User: The target is a bacterial isochorismatase family protein: MSNKKALIVVDMQNDYLWNRRKKMFSYNTPELVNAVNSLISEFSERGDDVIYVGQVFPNIITNKWFIGFSIKGTSGAEIYPDVDIVSDNYFEKNLPNSFTLRSFKSFVTTKEYSEITVCGLDLCGCVGATAKGAIKTGMAVKLSEAATGCRFGKEKANRMKKDLISLGVKIIK

The starting nanobody is: QLQLVESGGGLVQAGGSMRLSCAASRNIADFTMGWHRQAPGKQRELVAKIGLTTIYYADSVKGRFTISRDNTKNTVYLQMNSLKVEDTAVYYCAAREFGSFSYYWGQGTQVTVSS

Co-folded model of the target and the binder:
Amino acid sequence: MSNKKALIVVDMQNDYLWNRRKKMFSYNTPELVNAVNSLISEFSERGDDVIYVGQVFPNIITNKWFIGFSIKGTSGAEIYPDVDIVSDNYFEKNLPNSFTLRSFKSFVTTKEYSEITVCGLDLCGCVGATAKGAIKTGMAVKLSEAATGCRFGKEKANRMKKDLISLGVKIIK
Amino acid sequence: QLQLVESGGGLVQAGGSMRLSCAASRNIADFTMGWHRQAPGKQRELVAKIGLTTIYYADSVKGRFTISRDNTKNTVYLQMNSLKVEDTAVYYCAAREFGSFSYYWGQGTQVTVSS
Repeated sequence: MSNKKALIVVDMQNDYLWNRRKKMFSYNTPELVNAVNSLISEFSERGDDVIYVGQVFPNIITNKWFIGFSIKGTSGAEIYPDVDIVSDNYFEKNLPNSFTLRSFKSFVTTKEYSEITVCGLDLCGCVGATAKGAIKTGMAVKLSEAATGCRFGKEKANRMKKDLISLGVKIIK
Repeated sequence: QLQLVESGGGLVQAGGSMRLSCAASRNIADFTMGWHRQAPGKQRELVAKIGLTTIYYADSVKGRFTISRDNTKNTVYLQMNSLKVEDTAVYYCAAREFGSFSYYWGQGTQVTVSS
């Protein structure tokens, strides 16, 4: 086990954050990006790893019709420009839990991090699912509430946070 | 494919001012631009960054340094006021195209602040 920690930045992509995003993505982009960048700076300055994950659906007609966002090859699927990039540790997934991606799971587990912090989008979606996946690896897992967006109501958010706490995830401000 | 050339460095007395320029070989409207510095025996650190809608400054330079860009001239500036001996470093211009995880770097320009 190394003494190194990692920050996992989930789905900070144009389709969820830019001005022309669908209305369902009701995030406060400036506030969220500032909070995420503060964490990135903290981890980078300590010499800890920063890992980026993007939700990217295959570029096929059914996905274009029924999903309409985060489609491979589109600018919408790209990381939002104002998110700080401090490493080239980048993985593309098409399921909510990042640990279902074999390459990501292998990368993270091989590093033997003492602790993982998860942030980004969305608490009730990919962030929550990824935190659940991370806790199963046996590492200490934190989730930054300030650096995590949630487009769902307070009841759903509280239920997810309660689930995460019950699994041993430490939710930090 | 993108070349960055810094200029404007040199020797300055503490309390003085200096402006760095970074000329890019092509249009930078779709780039995040930044200034990093590396002091002797230290790791390179981000000083200031100008992106799509945001500007960032390291705590050590807030209120003293100002980053700006002129996209019509493909140039980024770092105005450095109230310089301290601790600001002595090689200053590097950096650029990252939107959607990329790769950075372009200039060769650096020396800034020396004497007491």

All structures and outcomes here are computed predictions, not measurements.

Numbering sequentially along each chain, the first trial is L52E in the binder's CDR2. What happens?

Model: Predicted affinity decreases. Binder Leu52 rests against target Pro81 and makes a backbone hydrogen bond to target Asp82. The glutamate variant cannot be placed reliably, perhaps because a charged side chain is a poor partner for the nonpolar proline ring.

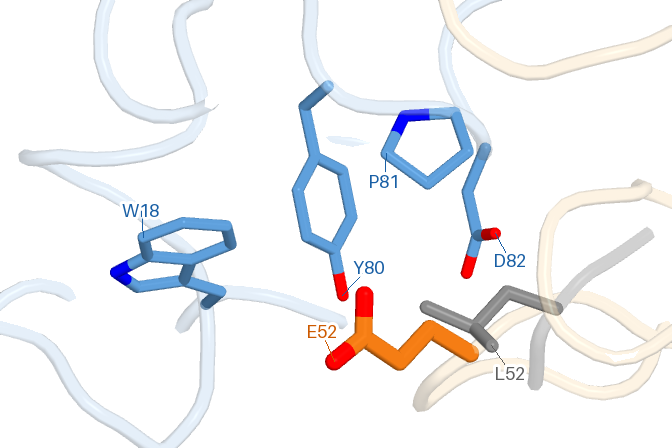
L52E is shown with target Trp18, Tyr80, Pro81 and Asp82, with the old side chain gray, the new one orange and target residues blue. Each close-up shows one of several predicted models, with close polar atoms joined by dashes; the text follows the consensus of the predictions, so the two can differ.

User: What about R96I with Y103V, both in CDR3?

Model: The pair is inferior to the start by the score. Binder Arg96 hydrogen-bonds to the target backbone at Pro81 and Val83 and lies against target Ile85, whose backbone bonds to binder Tyr103. Neither replacement side chain can form hydrogen bonds, but the variant's position is uncertain and the blame cannot be divided.

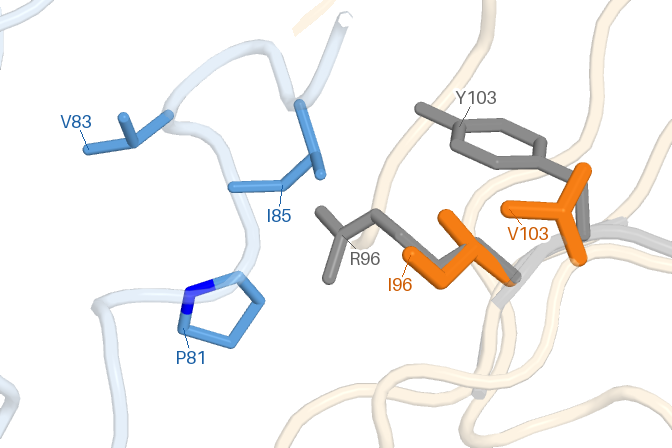
R96I and Y103V are overlaid on the earlier pose, beside target Pro81, Val83 and Ile85.

User: How does L52A fare?

Model: It lowers predicted affinity, and no dependable binding mode emerges. Alanine is nonpolar but probably too short to cover target Pro81 as leucine does. Together with the glutamate result, this suggests a need for nonpolar bulk.

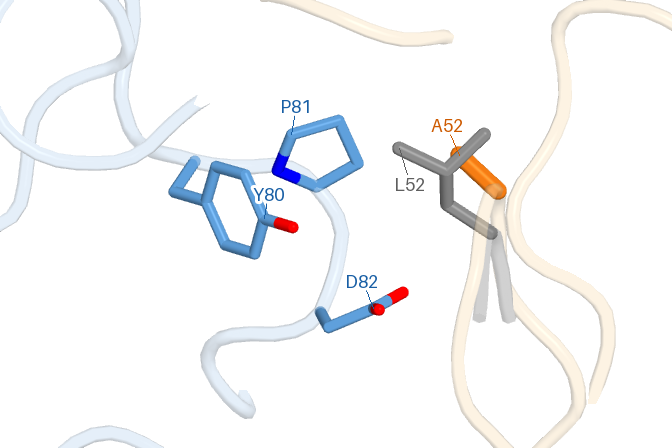
L52A is shown with target Tyr80, Pro81 and Asp82.

User: And Y103L alone?

Model: By the score, it is inferior to the start. Leucine lacks both the ring and the hydroxyl of binder Tyr103, so its side chain cannot bond to the backbone of target Ile85. What it touches instead is unresolved.

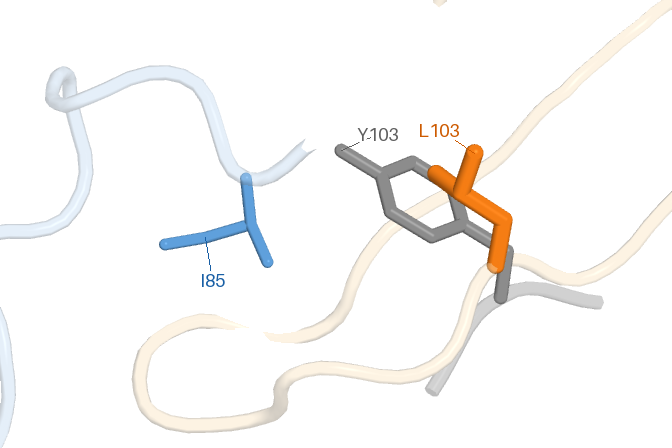
Y103L is shown with target Ile85.

User: What follows from T54H in CDR2 plus S100Y in CDR3?

Model: Predicted affinity decreases. Binder Thr54 nestles against target Asp82, with backbone and side-chain hydrogen bonds, while binder Ser100 only grazes target Ile85. Either larger ring might crowd the interface, though there is no trustworthy placement to check this against.

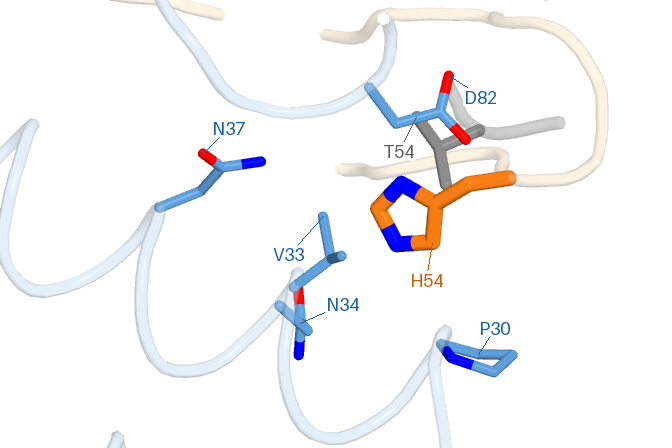
T54H is shown with target Pro30, Val33, Asn34, Asn37 and Asp82.

User: How about K49Y in CDR2 with Y103W?

Model: This variant is inferior by the score, and its arrangement is unclear. Tyrosine cannot reproduce the salt bridge from binder Lys49 to target Asp84, and tryptophan lacks the hydroxyl that reaches target Ile85. Either loss could be responsible.

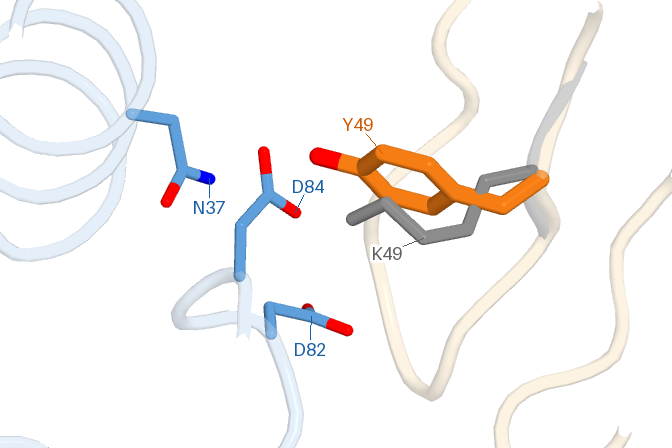
K49Y is overlaid on the earlier pose, beside target Asn37, Asp82 and Asp84.

User: What does Y103F do?

Model: It decreases predicted affinity. Phenylalanine keeps the ring and removes only the hydroxyl, yet the binder no longer settles convincingly. That points to the hydrogen bond with the backbone of target Ile85 as an important part of tyrosine's role.

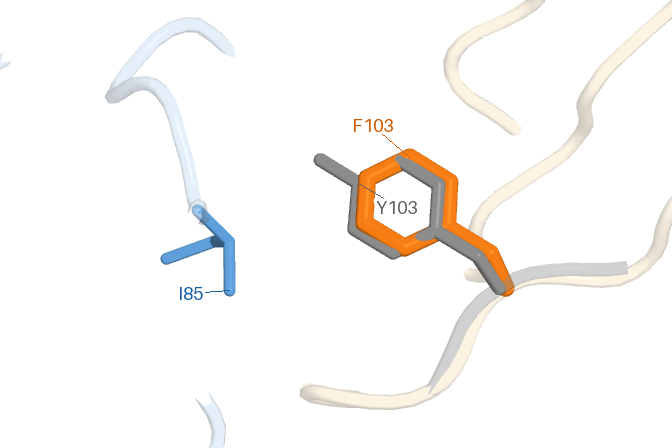
Y103F is shown with target Ile85.

User: And Y103P?

Model: Proline is inferior by the score, so the start remains the running best. Its side chain cannot bond to target Ile85 either, and it may also distort the base of CDR3, although the modelled complex is too uncertain to tell.

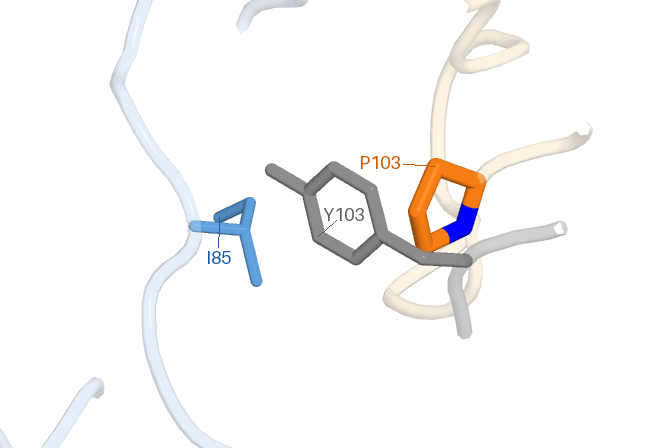
Y103P is shown with target Ile85.

User: What happens with T53E in CDR2?

Model: Predicted affinity increases, and this becomes the running best. Binder Thr53 makes both backbone and side-chain hydrogen bonds to target Asp82. Glu53 keeps the backbone bond and trades the other for one to target Tyr80. A longer, unbranched side chain may suit this stretch of target loop.

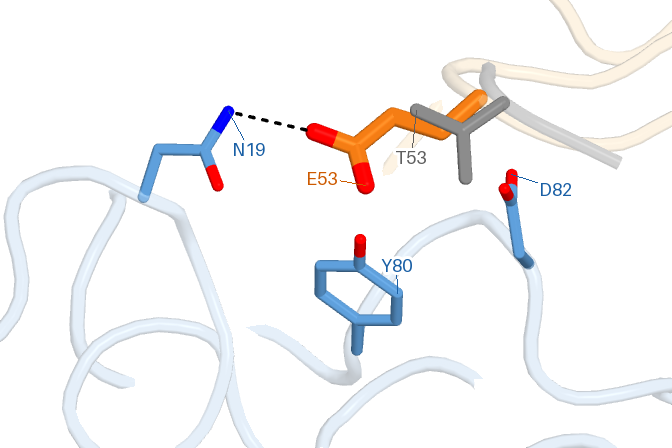
T53E is shown with target Asn19, Tyr80 and Asp82.

User: On that background, what does T32V in CDR1 do?

Model: The substitution is superior by the score and is carried forward. Binder Thr32 hydrogen-bonds to the backbone of target Pro81 in the start, but only brushes that residue once Glu53 is present. Valine, similar in shape but nonpolar, sits snugly against the proline, which plausibly explains the gain. Elsewhere, binder Leu52 gains contact with target Tyr80, while binder Thr54 loses its packing against target Asp82.

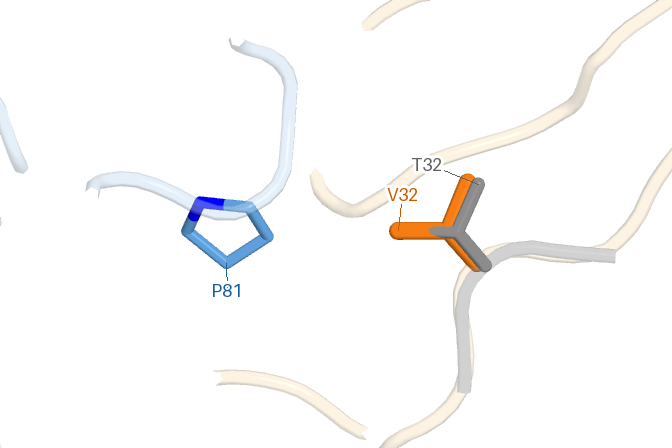
T32V is shown with target Pro81.

User: What about T54S together with F101L in CDR3?

Model: Predicted affinity decreases sharply, leaving no credible bound arrangement. Binder Phe101 fits against target Tyr52, Ile79, Ile85, Asp88 and Tyr90, a largely hydrophobic patch that leucine may fill poorly. Serine could in principle keep the hydrogen bonds from binder Thr54 to target Asp82. The lost ring is therefore the likelier cause, but this trial does not isolate it.

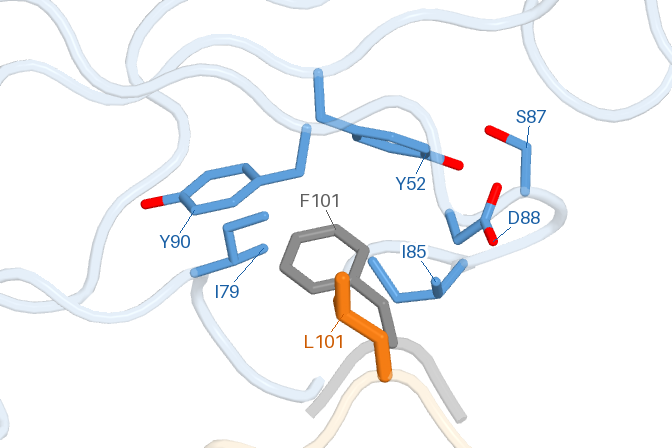
F101L is shown with target Tyr52, Ile79, Ile85, Ser87, Asp88 and Tyr90.

User: How does E53K compare with the running best?

Model: It is far inferior by the score. In the running best, binder Glu53 now holds only its backbone bond to target Asp82, and the lysine variant has no reliable placement. Positive charge may be unwelcome here, but the contacts do not explain why.

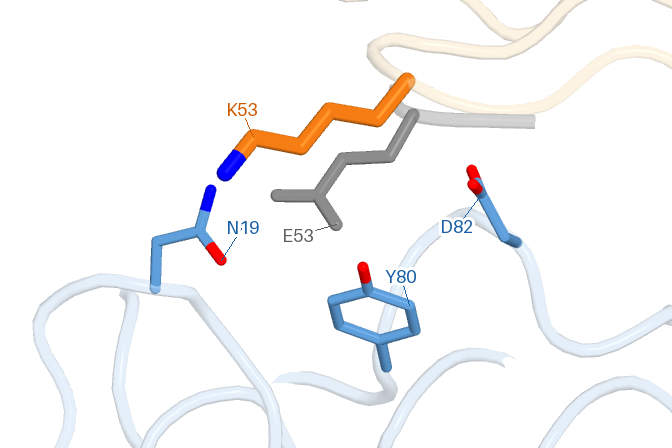
E53K is overlaid on the earlier pose, beside target Asn19, Tyr80 and Asp82.

User: And E53M?

Model: Predicted affinity is essentially unchanged, so binder Glu53 stays. Methionine preserves the backbone bond to target Asp82, and binder Thr54 regains its packing there. Since a long neutral side chain does about as well, negative charge appears unnecessary.

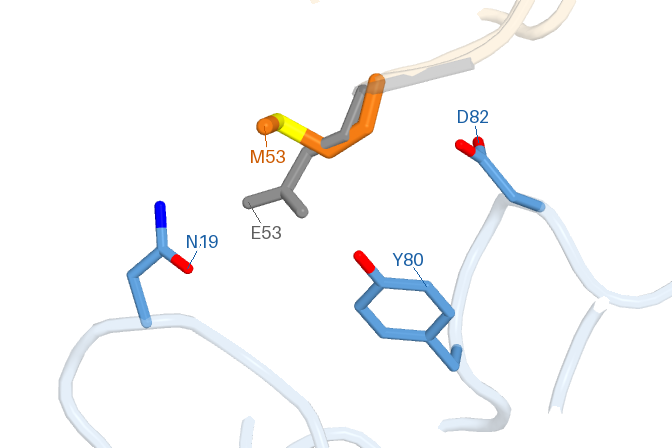
E53M is shown with target Asn19, Tyr80 and Asp82.

User: What comes of Y56T in CDR2 with S100G?

Model: The pair is superior by the score, and both substitutions join the running best. Neither tyrosine nor threonine at binder position 56 touches the target consistently, and glycine at 100, like serine, only skims target Ile85. Binder Thr54 again fits closely against target Asp82, but that also happens with E53M without benefit. Glycine might let CDR3 bend more easily, yet the contacts leave the gain unexplained, and neither substitution can take sole credit.

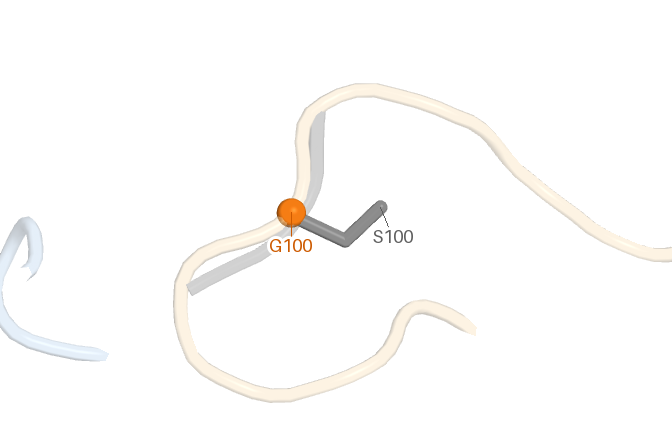
S100G is shown, with no target residue close enough to draw.

User: What about A29I in CDR1 with G100R?

Model: The variant is about level by the score and is not kept. Binder position 29 makes no lasting target contact as alanine or isoleucine, and Arg100 is as marginal to target Ile85 as glycine is. Both positions seem peripheral, although opposing effects could cancel.

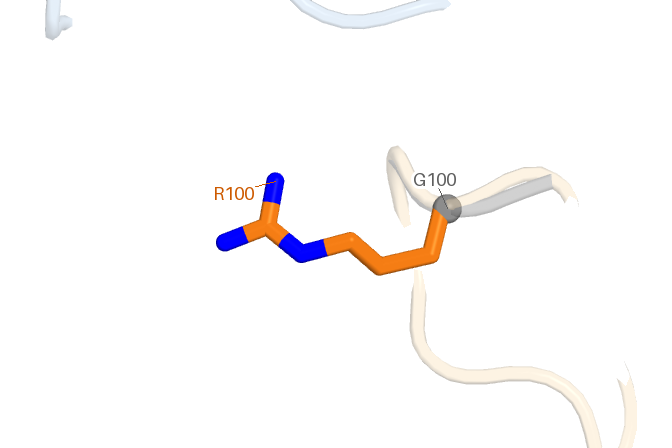
G100R is shown, with no target residue near enough to include.

User: Which design is best overall, and what does this target want from a binder?

Model: The best carries T32V, T53E, Y56T and S100G. It is far superior to the start by the score, and its interface is predicted with moderate confidence. Its sequence is: QLQLVESGGGLVQAGGSMRLSCAASRNIADFVMGWHRQAPGKQRELVAKIGLETITYADSVKGRFTISRDNTKNTVYLQMNSLKVEDTAVYYCAAREFGGFSYYWGQGTQVTVSS

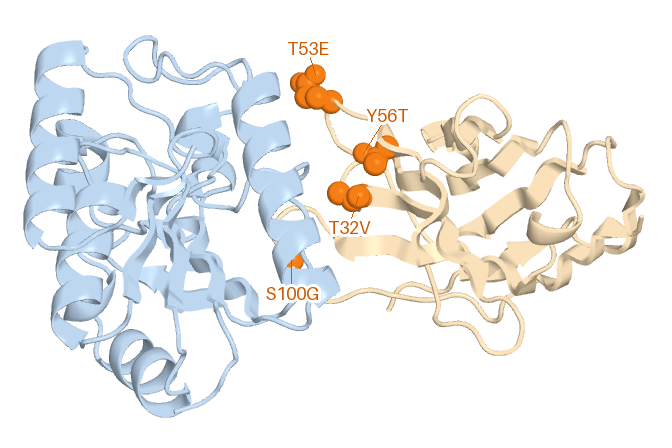
The whole final complex shows the target in pale blue and the binder in pale orange, with side chains that differ from the start as orange spheres.

The predictions favor a binder that grips the target loop from Tyr80 to Ile85 with both nonpolar and polar contacts. Binder Val32, Leu52 and Phe98 gather around target Pro81, while binder Phe101 covers the neighboring hydrophobic patch. Binder Arg96 and Tyr103 hydrogen-bond to the target backbone, and binder Lys49 pairs with target Asp84. Binder positions 52 to 54 hold target Asp82 through backbone bonds and the Thr54 hydroxyl.

At binder position 53, they favor a long side chain without positive charge: glutamate, which bonds to target Asn19 in the final model, or methionine. Binder Thr56 and Gly100 are favored as a pair, despite little direct contact.

The predictions argue against lysine at binder position 53, a small or acidic residue at 52, and losing the tyrosine hydroxyl at 103. They also favor keeping binder Lys49, Thr54, Arg96 and Phe101, though that evidence comes only from paired substitutions.